# Mutating an antibody Fv against a carboxymuconolactone decarboxylase family protein

The target is a carboxymuconolactone decarboxylase family protein from Pseudomonadota, possibly a single domain of the full protein.

Target sequence: MESAQRMGEYLRYRSAIGTRLSEIAILVTAREWDQQVEWAIHAPIAERSGIEPGIVAAIAQRRKSPAMLVDEALVYDFCVELHRSKRVSDVTYANALALFGEKGVVDLMGINGYYTFLAMVMNAAQTPAPASTAAPLPE

The site is mostly helical, with adjoining loops, and is rich in arginine and glutamate. The binder is an antibody Fv, made of heavy chain (HC) and light chain (LC) variable domains.

Starting design: VH: EVQLLESGGGLVRPGGSLRLSCAASEFKSSDYALVWVRQAPGKGLEWVSAINPRGSNTYYADSVKSRFTISRDNSKNTLYLQMNSLRAEDTAVYYCAREDVKYPNIIDLWGRGTLVTVSS VL: QSVLTQPPSVSAAPGQKVAVSCSGSSSKSDDLIVSWYQQLPGTAPKLLIYDNDKRASGIPDRFSGSKSGTSATLGITGLQTGDEADYYCGTFDDGLLAWVFGGGTRLTVL

All structures and outcomes here come from computation, and no affinity has been measured. Numbering is sequential along each chain rather than by an antibody scheme. Each mutant is built on the best design so far, called the incumbent, and compared with it.

## HC Pro53 to Asp

HC Pro53, in CDR-H2, only grazes target Gly50. Replacing it with Asp is strongly disfavored by the calculation, and the starting design remains the incumbent.

No reliable pose emerges. The mutation may loosen a loop that proline holds in shape, or bring a negative charge too near target Glu52.

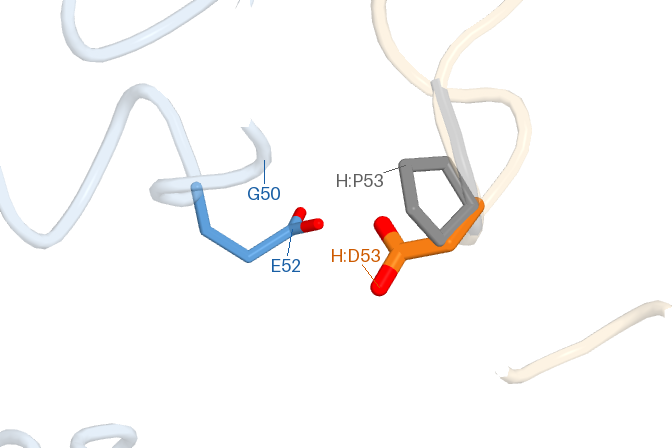
HC Pro53 to Asp, laid onto the earlier pose, with the old side chain gray, the new one orange, and target Gly50 and Glu52 blue. In every panel, a dashed line is a polar contact in that particular model; the text goes by what most predictions agree on, which may be fewer bonds.

## LC Asp94 to Glu and LC Leu97 to Arg

Both positions lie in CDR-L3. LC Asp94 forms a salt bridge with target Arg12, hydrogen-bonds to Tyr13 and touches Ile45, while LC Leu97 rests against target Pro44, Ile45 and Arg48. Predicted binding is much weaker, so neither mutation is kept.

The mutant cannot be placed with confidence. Arginine plausibly suits a partly nonpolar patch beside target Arg48 poorly, but the longer acid could also be responsible.

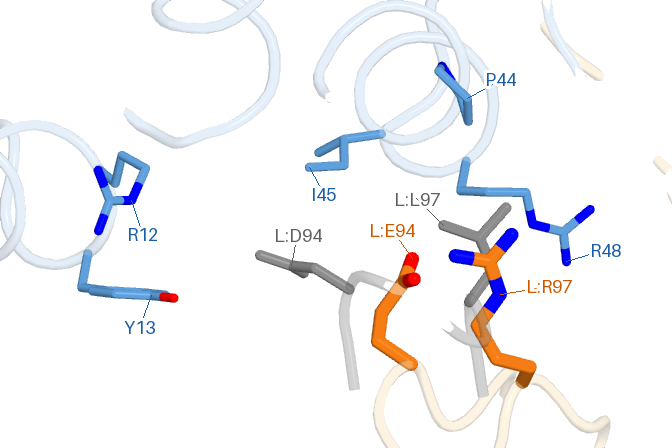
LC Asp94 to Glu and LC Leu97 to Arg, with target Arg12, Tyr13, Pro44, Ile45 and Arg48.

## HC Lys102 to Gln and LC Asp31 to Phe

HC Lys102, in CDR-H3, lies along target Ala16, Ile17 and Gly18, hydrogen-bonding to the Ala16 backbone and, through its own backbone, to that of Thr19. LC Asp31, in CDR-L1, sits near the like charge of target Glu9. The pair comes out ahead in the prediction, and both mutations enter the incumbent.

LC Phe31 packs against target Glu9 and Tyr13, and HC Gln102 pairs its backbone with those of target Thr19 and Arg20. Elsewhere, LC Asp53 gains a salt bridge to target Arg14, and HC Val101 and LC Leu97 gain backbone hydrogen bonds to target Arg20 and Arg48, respectively. HC Arg54 loses its bonds to target Gly50 and Glu72, and HC Tyr103 leaves target Tyr13. Trading repulsion for aromatic packing is a likely benefit, although neither mutation can be credited alone.

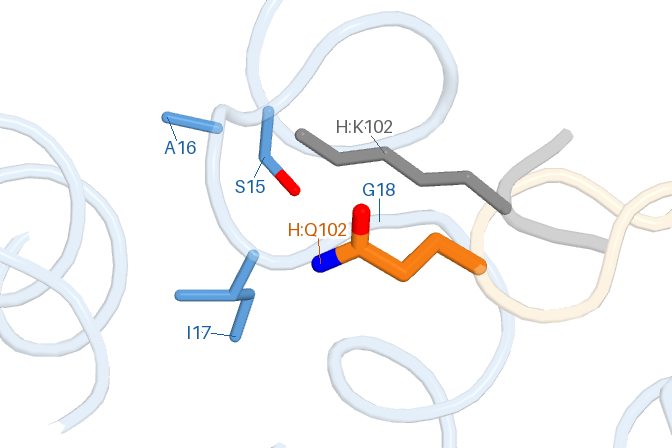
HC Lys102 to Gln, with target Ser15, Ala16, Ile17 and Gly18.

## LC Phe31 to Tyr and LC Leu97 to Phe

LC Phe31 contacts target Glu9 and Tyr13, and LC Leu97 covers target Pro44, Ile45 and Arg48. With Tyr and Phe in their places, predicted affinity decreases sharply, and the incumbent stands.

There is no dependable pose to inspect. A rigid ring may not fit where leucine does, or the added hydroxyl may be hard to accommodate.

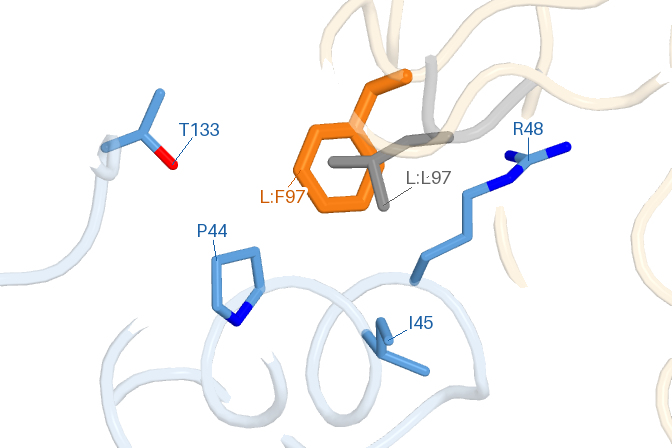
LC Leu97 to Phe, with target Pro44, Ile45, Arg48 and Thr133.

## HC Asn52 to Thr

HC Asn52, in CDR-H2, makes only glancing contact with target Glu52 and Pro53. Threonine is predicted to be beneficial and is carried forward.

The new side chain is just as lightly engaged, now with target Glu47 and Arg48, so the contacts do not explain the gain. A compact, beta-branched residue may help set the loop's shape.

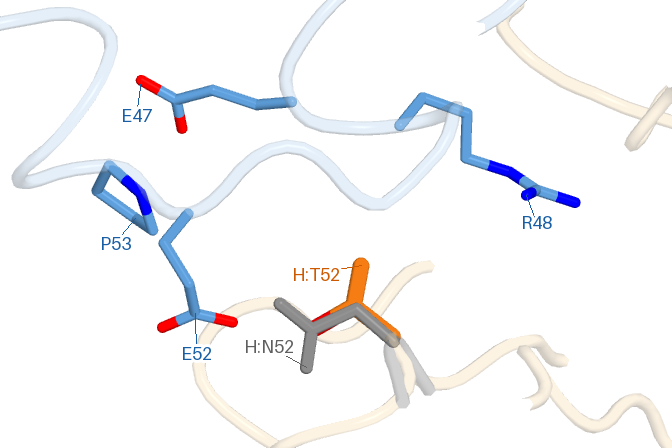
HC Asn52 to Thr, with target Glu47, Arg48, Glu52 and Pro53.

## HC Tyr59 to Glu

HC Tyr59, in CDR-H2, lies against target Arg48 and hydrogen-bonds to its backbone. The Glu mutant comes out far behind in the prediction and is dropped.

Its placement is uncertain. An acid near arginine looks attractive, but glutamate has neither a broad ring nor a hydroxyl to donate a hydrogen bond, and charge apparently cannot make up for them.

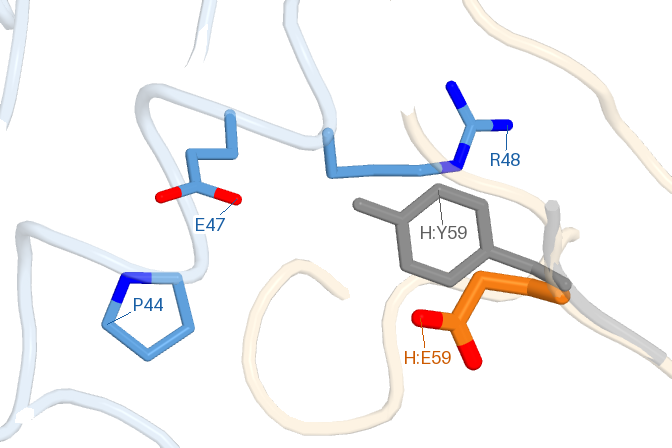
HC Tyr59 to Glu, laid onto the earlier pose, with target Pro44, Glu47 and Arg48.

## HC Tyr59 to Lys and LC Asp94 to Ser

HC Tyr59 engages target Arg48, while LC Asp94, in the current incumbent, simply rests on target Ile45. The combination is predicted to be strongly deleterious, and both original residues stay.

No convincing complex is obtained. Loss of the tyrosine is a shared suspect for this mutant and the previous one, and lysine could also repel target Arg48. The serine's effect cannot be separated out.

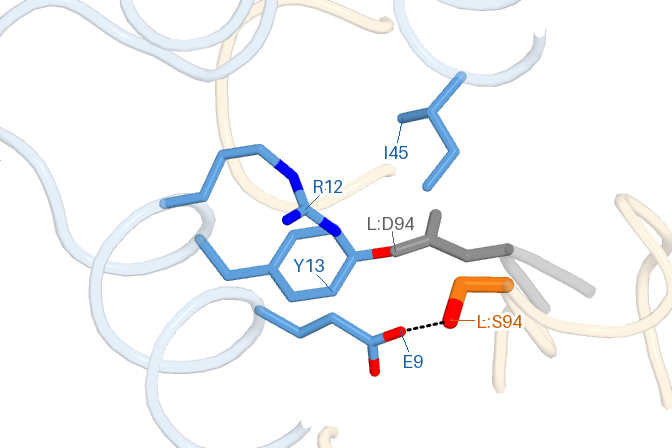
LC Asp94 to Ser, with target Glu9, Arg12, Tyr13 and Ile45.

## HC Val101 to Thr

HC Val101, in CDR-H3, hydrogen-bonds through its backbone to target Arg20. The change to Thr is predicted to be neutral, and the incumbent keeps valine.

Threonine makes the same bond. A main-chain contact is probably indifferent to an exchange between side chains of such similar shape.

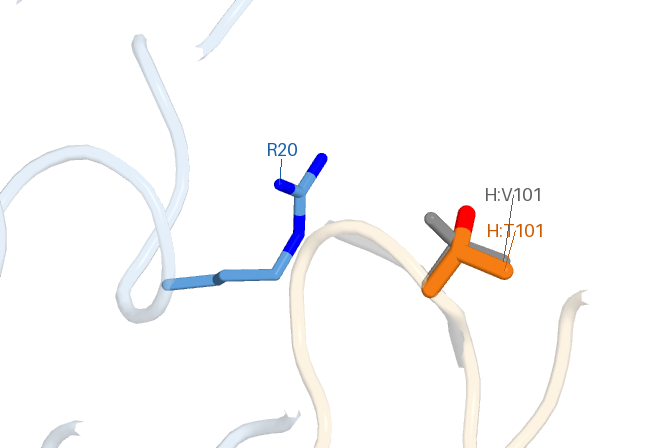
HC Val101 to Thr, with target Arg20.

## HC Glu99 to Tyr and LC Asp53 to Glu

Both original residues form salt bridges: HC Glu99, in CDR-H3, with target Arg48, and LC Asp53, in CDR-L2, with target Arg14. The calculation heavily disfavors this mutant, leaving the incumbent unchanged.

The binding pose is unresolved. Tyrosine removes a charge whereas Asp to Glu preserves one, which suggests the HC mutation as the cause without establishing it.

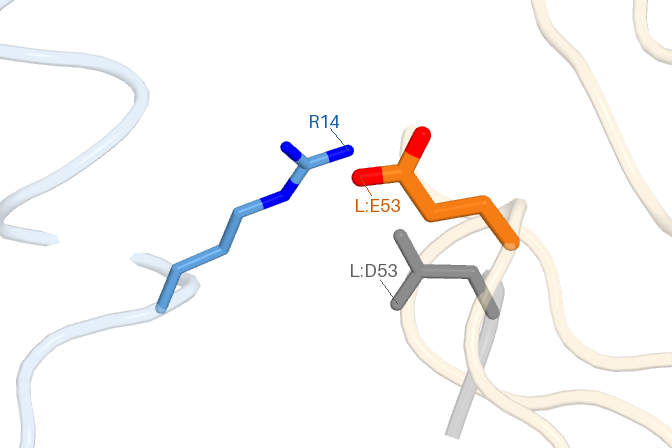
LC Asp53 to Glu, with target Arg14.

## HC Glu99 to Tyr

Here HC Glu99, the charge partner of target Arg48, is mutated alone. Predicted binding is far weaker, and glutamate is retained.

Again no trustworthy pose results. This mutation is sufficient for a large loss, probably through the missing salt bridge or the added bulk. The effect of LC Asp53 to Glu by itself remains unknown.

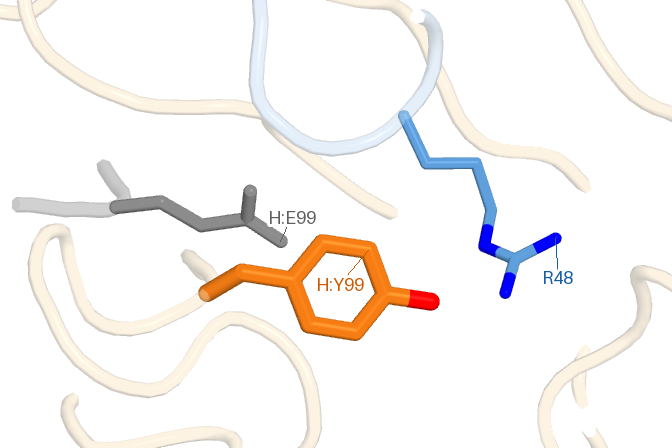
HC Glu99 to Tyr, with target Arg48.

## HC Thr52 to Asp and LC Asp53 to Trp

HC Thr52 brushes target Glu47 and Arg48, and LC Asp53 pairs with target Arg14. Predicted affinity decreases greatly, so the pair is discarded.

HC Asp52 forms a salt bridge with target Arg48 but also approaches the negative Glu47. LC Trp53 finds no lasting contact. Despite some gains nearby, hydrogen bonds to target Glu52, Arg20 and Thr19 disappear. Repulsion and the lost Arg14 bridge may both contribute.

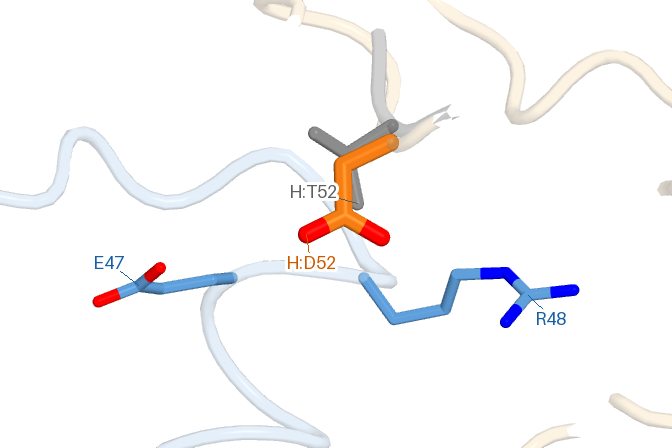
HC Thr52 to Asp, with the old binder laid onto the new pose and target Glu47 and Arg48 drawn.

## HC Pro53 to His and LC Asp51 to Trp

HC Pro53 now sits against target Gly50, while LC Asp51, in CDR-L2, both touches and forms a salt bridge with target Arg14. The mutant comes out about level in the prediction and is not adopted.

HC His53 keeps the Gly50 contact, and LC Trp51 lies against target Arg14 without the bridge. Packing is gained on target Arg14, Thr19 and Arg48, while CDR-H3 loses contacts with Arg20. These changes may offset each other, as may the two mutations.

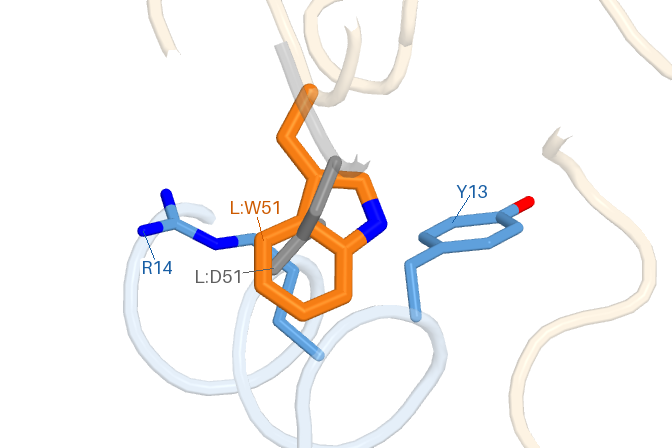
LC Asp51 to Trp, with target Tyr13 and Arg14.

## LC Phe92 to Tyr

LC Phe92, in CDR-L3, presses against target Arg48, and Tyr adds only a hydroxyl. The mutation is strongly disfavored by the calculation, so phenylalanine stays.

The ring still meets target Arg48, but HC Val101, Gln102 and Pro104 lose their contacts with target Arg20. Those losses also occur in the preceding, neutral mutant, so they do not by themselves explain the drop. Burying a hydroxyl without a partner is one possible cost.

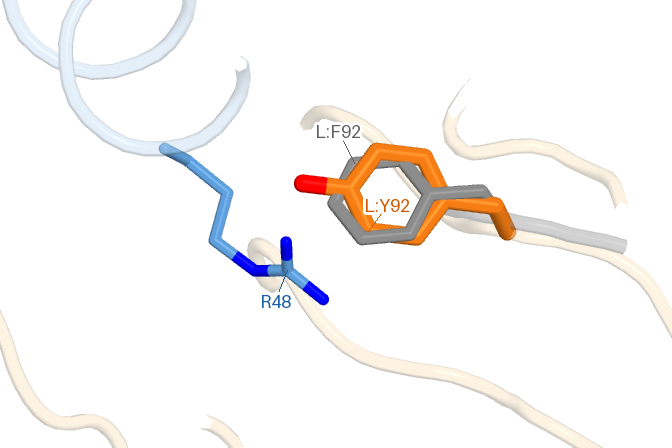
LC Phe92 to Tyr, with target Arg48.

## HC Pro104 to Ala and LC Leu97 to Arg

HC Pro104, in CDR-H3, contacts target Arg20 and Ser49, and LC Leu97 spans target Pro44, Ile45 and Arg48. This mutant falls far behind the incumbent in the prediction and is set aside.

HC Ala104 only skims target Thr19, and CDR-H3 loses hydrogen bonds to target Arg20 and Ser15. LC Arg97 retains target Pro44 and Arg48 and hydrogen-bonds to Thr133, but leaves Ile45. Both mutants carrying this arginine fare badly, which casts suspicion on it, though neither isolates it and a more flexible CDR-H3 could also matter.

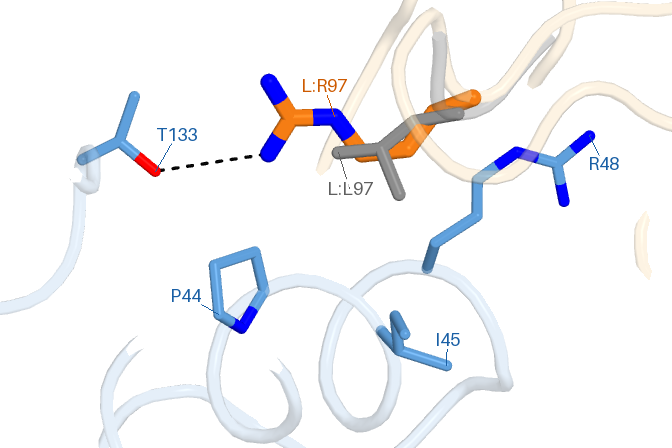
LC Leu97 to Arg, with target Pro44, Ile45, Arg48 and Thr133.

## The resulting design and what the target wants

The best design carries HC Asn52 to Thr, HC Lys102 to Gln and LC Asp31 to Phe. Its modelled interface is confident, and its predicted binding is much stronger than that of the start.

Final design: VH: EVQLLESGGGLVRPGGSLRLSCAASEFKSSDYALVWVRQAPGKGLEWVSAITPRGSNTYYADSVKSRFTISRDNSKNTLYLQMNSLRAEDTAVYYCAREDVQYPNIIDLWGRGTLVTVSS VL: QSVLTQPPSVSAAPGQKVAVSCSGSSSKSDFLIVSWYQQLPGTAPKLLIYDNDKRASGIPDRFSGSKSGTSATLGITGLQTGDEADYYCGTFDDGLLAWVFGGGTRLTVL

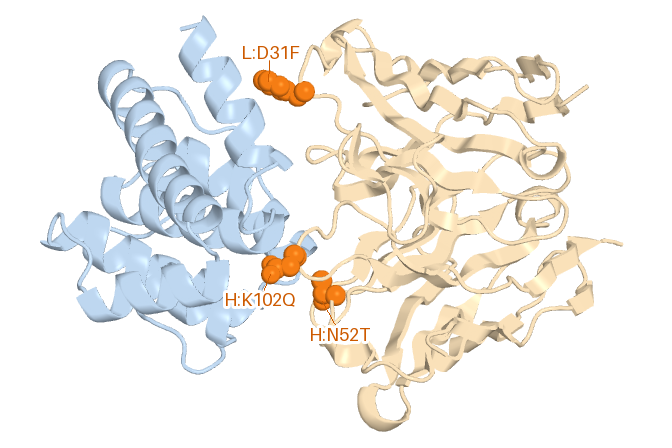
The whole final complex, with the target pale blue, the binder pale orange and side chains that differ from the start as orange spheres.

The predictions favor a binder that surrounds target Arg48 with an acid at HC 99, tyrosine at HC 59 and phenylalanine at LC 92. Single mutations support each of these, as well as threonine at nearby HC 52. Leucine at LC 97 completes the patch, though its evidence comes only from paired mutations.

Paired mutations also point toward phenylalanine at LC 31 over target Glu9 and Tyr13, glutamine at HC 102 along the backbone of target Thr19 and Arg20, and aspartate at LC 53 facing target Arg14. There is some latitude: threonine is tolerated at HC 101, as is histidine at HC 53 together with tryptophan at LC 51.

The predictions argue against acids at HC 53 or HC 59, tyrosine at HC 99 or LC 92 and, less certainly, larger side chains at LC 97. Although the site is highly charged, they favor preserving the close packing around target Arg48 over adding more charge beside it.